# Editing a minibinder against a Laribacter DUF2442 domain protein

The target is a DUF2442 domain containing protein from Laribacter.

Target sequence: MEHRPADTPAADLHFVSLGFDATHLTARLSSGKDLRVPLAWFPRLRDATPEQLQQFKLLPREIHWDMLRFDLCLDGLLHLCHNNQAGPH

Starting binder: QKMSAEELVIAVINWAFTMEDDDEDYELTPENLEQIRKEYGDSFVDFVKFIIRYKKERKKKKKKK

Co-folded model of the target and the binder:
Amino acid sequence: MEHRPADTPAADLHFVSLGFDATHLTARLSSGKDLRVPLAWFPRLRDATPEQLQQFKLLPREIHWDMLRFDLCLDGLLHLCHNNQAGPH
Amino acid sequence: QKMSAEELVIAVINWAFTMEDDDEDYELTPENLEQIRKEYGDSFVDFVKFIIRYKKERKKKKKKK
Repeated sequence: MEHRPADTPAADLHFVSLGFDATHLTARLSSGKDLRVPLAWFPRLRDATPEQLQQFKLLPREIHWDMLRFDLCLDGLLHLCHNNQAGPH
Repeated sequence: QKMSAEELVIAVINWAFTMEDDDEDYELTPENLEQIRKEYGDSFVDFVKFIIRYKKERKKKKKKK
């Protein structure tokens, strides 16, 4: 690699915070972007209580719900959100 | 059995992101991929292919006891 730009967003990207409402999770990234994802895609999260959802471990590139035995990875969420502009209507 | 594109995506997601590692791999047929493409577009096909590969690689790394 001839150059090492500090502006490779995906390589520097990490989770900053995570929030939920009744239908979606929202992951804030270090870029300032929000990934908004329907909980309906994740039965273990959709069926969890609000209390269980809040008991997550936020790692730089992963979200772990150890009590639910379920992990999400950043690259997976990025792929899932790639077409969120179209929306399901 | 005939699954909708939505059910196929949910099944793959649930298999790929659960911490339980059964020895069985999830397989999507070319017909399943076309159903997903028609309903959700090419990016969702890329998504399901990515998470299938991701899970398989994680299972290989976890096979040490």

Every structure here, and every verdict on whether an edit helps, hurts or preserves binding, is computed rather than measured.

## 1. V9→I and N14→D

Both edits sit in the binder's first helix, where V9 rests on target W41 and N14 only grazes target P43 and R44. Honestly, the double mutant looks like an improvement in the prediction.

I9 keeps the W41 contact, and D14 forms a salt bridge with R44. That charge pairing is a plausible reason, though neither edit is tested alone. This design becomes the template, the best so far, on which further edits are made.

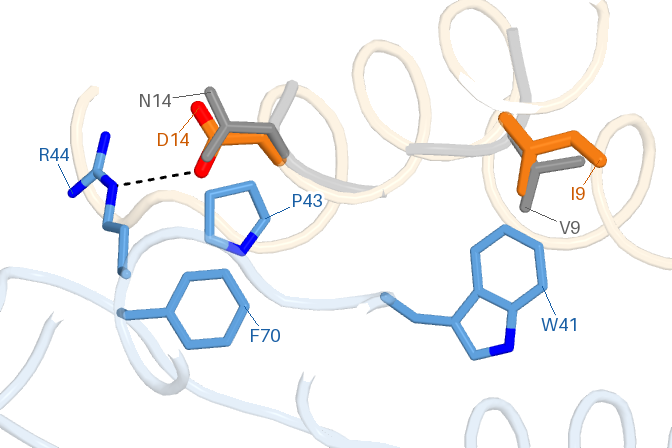
V9→I and N14→D near target W41, P43 and R44, with old side chains gray, new ones orange and target residues blue. Each close-up shows one of several predicted models, with close polar atoms joined by dashes; the discussion ignores those that don't recur across predictions.

## 2. I13→V and E20→D

Binder I13, in helix 1, lies against target W41 and F42, while E20, in the following loop, pairs with target R69. For these edits, predicted binding is steady.

V13 reaches only F42, and D20 keeps the salt bridge. The shorter side chains seem tolerated together, but the template stays.

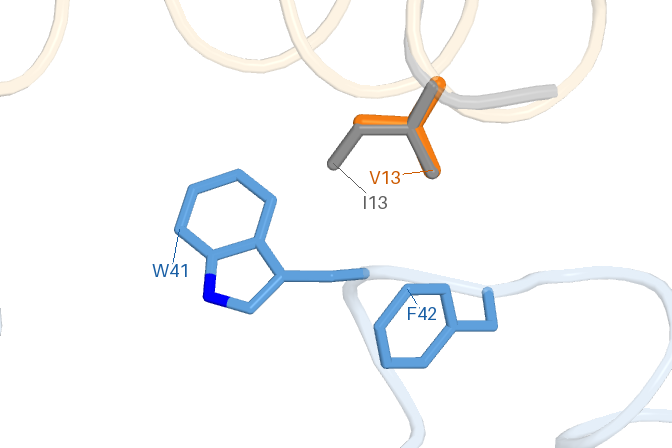
I13→V beside target W41 and F42.

## 3. E20→D and F47→Y

Binder E20 pairs with target R69, and F47, in helix 3, leans on target H79 and L80. With both edits in place, the target is predicted to be engaged far worse than by the template.

Y47 keeps those neighbors and adds target G76, but D20 scarcely reaches R69, and binder T18 loses its hydrogen bonds to target R44 and R69. Since E20→D is tolerated in design 2, suspicion falls on the tyrosine or the combination. Neither edit is kept.

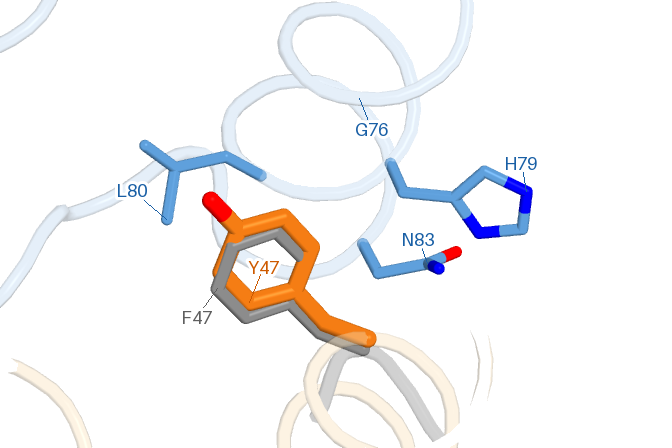
F47→Y beside target G76, H79 and L80.

## 4. M19→E

Binder loop residue M19 touches target H64, R69, F70 and D71, and shares a backbone hydrogen bond with R69. Introducing M19→E increases the computed affinity.

E19 retains the backbone bond and the packing against R69, yet sits near the like charges of target D66 and D71. These contacts don't explain the gain. The edit joins the template.

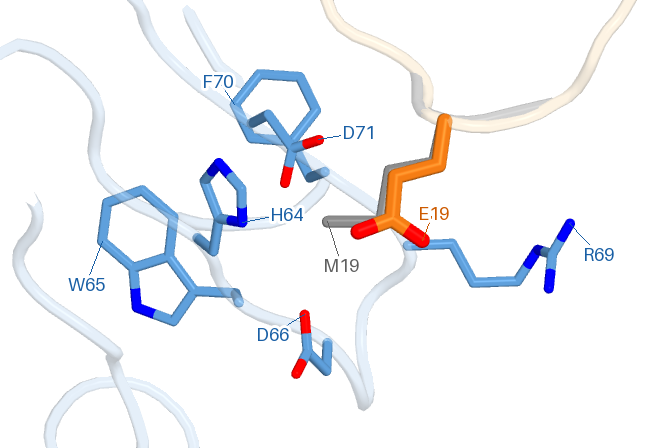
M19→E among target H64, D66, R69 and D71.

## 5. F17→Y

F17, in binder helix 1, lies across target F70, D71 and L72, bonding backbone to backbone with D71. The F17→Y variant is predicted to be a weaker binder than the template.

Y17 preserves all this and also reaches target C73. Its hydroxyl may be costly to bury without a hydrogen bond partner. F17 stays.

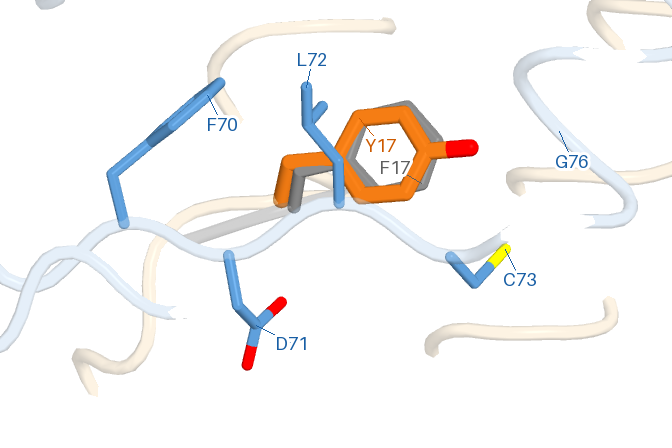
F17→Y along target F70, D71, L72 and C73.

## 6. I9→W and E20→Q

Binder I9 contacts target W41, and E20 now bridges to target R44 and R69. The variant's modelled affinity, set against the template, comes out far behind.

No reliable bound arrangement emerges. Tryptophan might crowd W41, and glutamine gives up the charge that suits the arginines, so either could be responsible. Both are dropped.

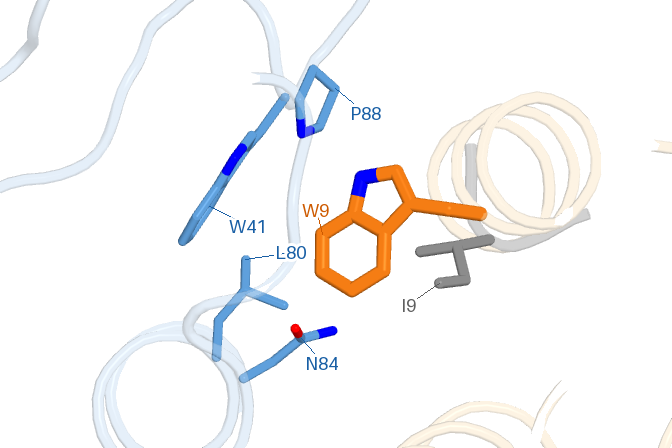
I9→W with target W41 and L80.

## 7. F47→M

In the template, binder F47 covers target G76, H79 and L80. Honestly, the F47→M mutant looks like a big step backward in the model.

M47 touches H79 and L80 but misses G76, and binder F44 also loses L80. A flexible chain probably fills this surface less well than a flat ring. F47 remains.

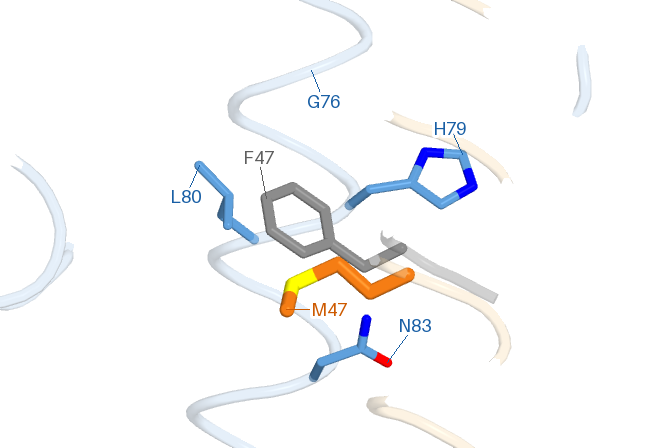
F47→M facing target G76, H79 and L80.

## 8. E6→I and I13→V

In binder helix 1, E6 just brushes target W41, while I13 contacts W41 and F42. For this pair, expected binding is lower.

I6 finds target P88, and V13 again loses W41. That loss is tolerated in design 2, so E6→I or the changed background may be the problem. The template is unchanged.

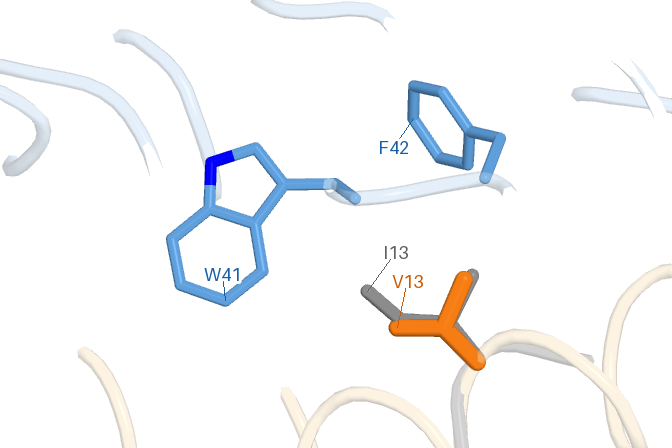
I13→V next to target W41 and F42.

## 9. E19→R and F47→Y

Binder E19 holds target R69 near the acidic D66 and D71, and F47 covers target G76, H79 and L80. With these edits in place, modelled engagement is worse than the template's.

R19 forms salt bridges with both aspartates, but neither Y47 nor binder F50 now touches G76. Tyrosine, shared with design 3, is the likelier culprit, and arginine's own effect is unknown. Neither carries forward.

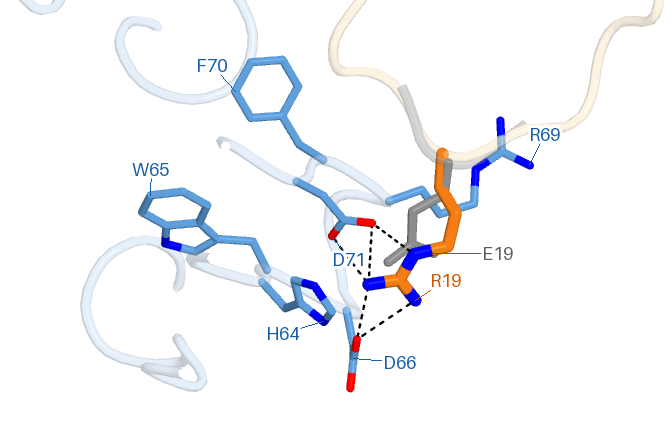
E19→R near target D66, R69 and D71.

## 10. T18→S and F44→M

Binder loop residue T18 hydrogen bonds to target R44, and F44, in helix 3, contacts target W41 and L80. Introducing both edits raises the predicted affinity.

S18 keeps the hydrogen bond, M44 touches only W41, and binder D14 now nestles against R44. The slimmer side chains may let the interface settle, though the credit can't be divided. Both enter the template.

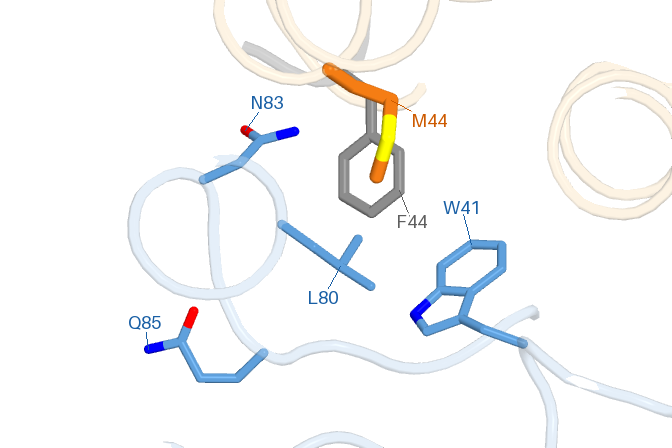
F44→M beside target W41 and L80.

## 11. D14→A

Binder D14 lies against target R44 in a salt bridge. The D14→A variant is computed to be a far weaker binder than the template.

The model can no longer place the binder with confidence. Because this edit comes alone, it is good evidence that the aspartate matters, probably through its charge pairing. D14 stays.

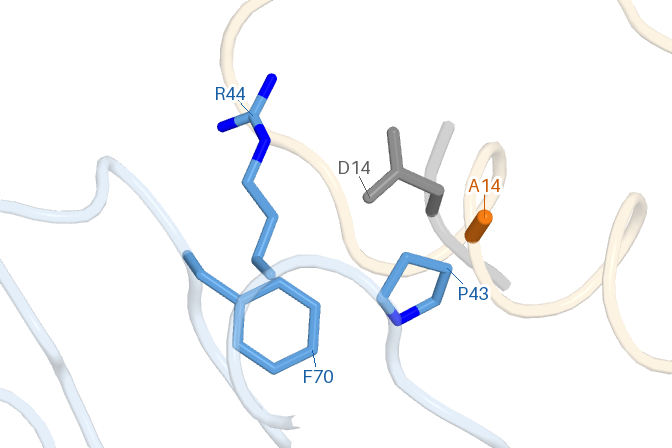
D14→A near target P43, R44 and F70.

## 12. K64→A and K65→Q

These lysines, at the binder's C-terminus, make no lasting contact with the target. Set against the template, the variant's predicted affinity comes out ahead.

A64 and Q65 make none either, so contacts offer no explanation. Less repulsion within the lysine-rich tail is one guess. Both edits are kept.

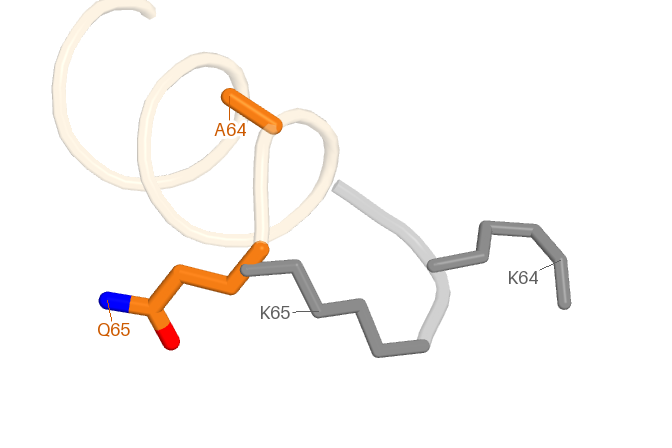
K64→A and K65→Q, with the old binder laid onto the new pose and no target residue close enough to draw.

## 13. I13→T and D42→S

Binder I13 sits against target W41 and F42, whereas D42, in helix 3, has no regular target partner. Honestly, this mutant looks like a major setback for predicted binding.

Its placement on the target is uncertain. Given that valine is tolerated in design 2, threonine's polarity beside the aromatic rings is a reasonable suspect, but D42→S can't be cleared. The template stands.

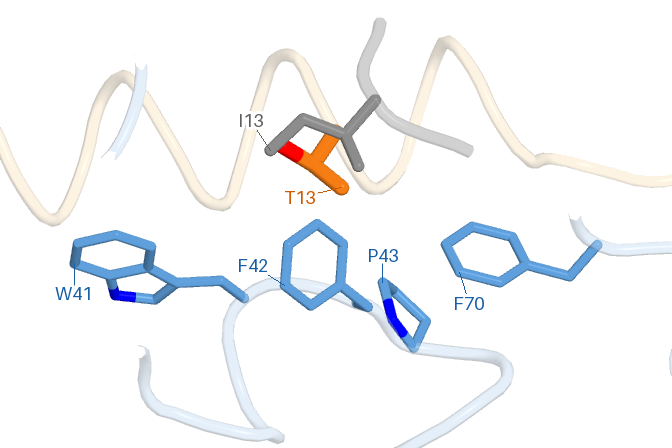
I13→T among target W41, F42, P43 and F70.

## 14. E6→W and F47→W

Binder E6 hardly reaches target W41, and F47 spans target G76, H79 and L80. For the two tryptophans, computed binding is much lower.

W6 rests on target A40 and W41, while W47 touches H79 and L80 and hydrogen bonds to the G76 backbone. The added contacts don't account for the drop, though the bulkier rings may strain the fit. Both are discarded.

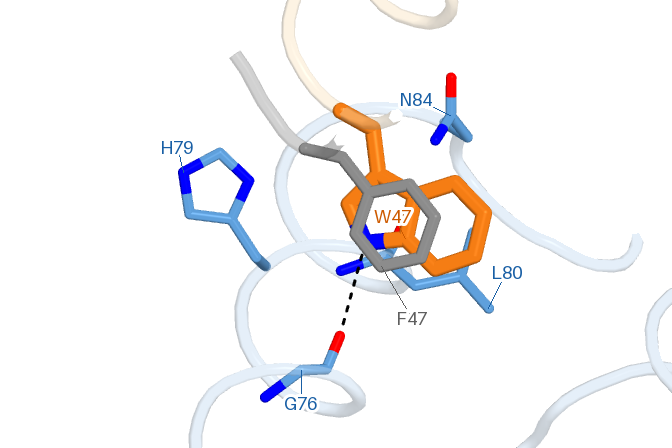
F47→W against target G76, H79 and L80.

## 15. K60→A

K60, in binder helix 3, has no persistent target contact. With K60→A in place, the target is predicted to be engaged about as well as by the template.

A60 also stays off the interface, which probably explains the tie, although binder Y40 picks up target H89. The template keeps K60.

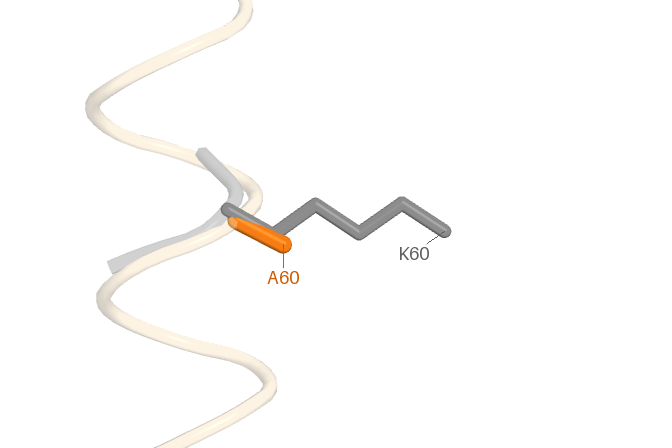
K60→A, with no target residue near enough to show.

## 16. I10→N and S18→K

Binder I10, in helix 1, contacts target W41 and P43, and S18 hydrogen bonds to target R44. Introducing these edits decreases the modelled affinity.

N10 retains only P43, and K18 loses the hydrogen bond, merely skimming target R44, R69 and F70. Lost hydrophobic packing and a positive charge near arginines could both contribute. Neither edit is adopted.

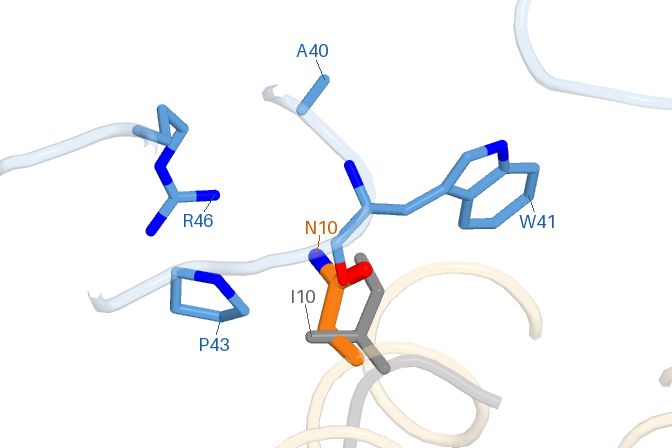
I10→N beside target W41 and P43.

## 17. E6→R and I9→Y

Binder E6 grazes target W41, and I9 sits against the same ring. The variant's expected affinity comes out far behind the template's.

There is no trustworthy pose to inspect. As in design 6, a large aromatic at position 9 may not fit, but both designs carry a second edit. The template is retained.

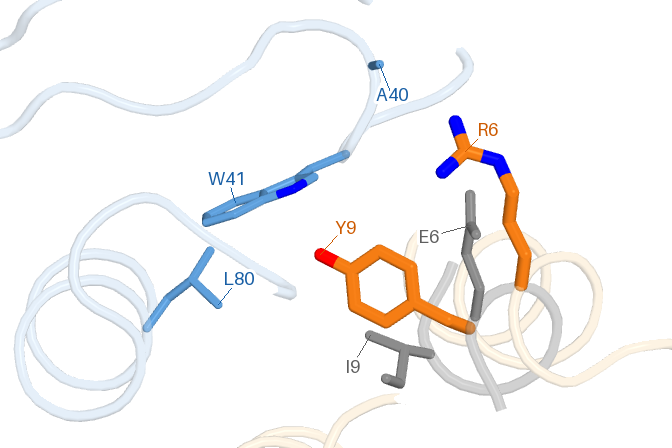
E6→R and I9→Y with target A40, W41 and L80.

## The best design and what the target wants

Design 12 is the best overall, predicted to bind far better than the start. It carries V9→I, N14→D, T18→S, M19→E, F44→M, K64→A and K65→Q.

Final binder: QKMSAEELIIAVIDWAFSEEDDDEDYELTPENLEQIRKEYGDSMVDFVKFIIRYKKERKKKKKAQ

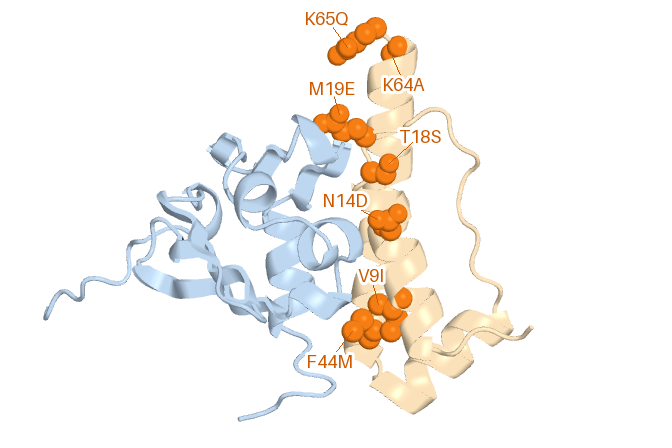
The final complex, with the target pale blue, the binder pale orange and side chains that differ from the start as orange spheres.

Around target W41, F42 and P43, the predictions favor medium-sized hydrophobic side chains: binder I9, I10, I13 and M44, supported by the ring of Y40. Toward target R44 and R69, they favor acids at binder positions 14 and 20 and a small hydroxyl at 18, with the clearest evidence for D14. Binder F17 and E19 bond to the target strand's backbone, and glutamate is preferred to methionine at 19 despite its acidic neighbors.

The predictions also favor phenylalanine at binder positions 17 and 47, the latter joining binder F50 against target G76 and H79. Fewer lysines at the binder's tip are preferred, for unclear reasons.

They disfavor alanine at 14, tyrosine at 17 and methionine at 47. Less certainly, since the edits come in pairs, they also argue against large aromatics at 9, polar residues at 10 or 13, lysine at 18, and tyrosine or tryptophan at 47.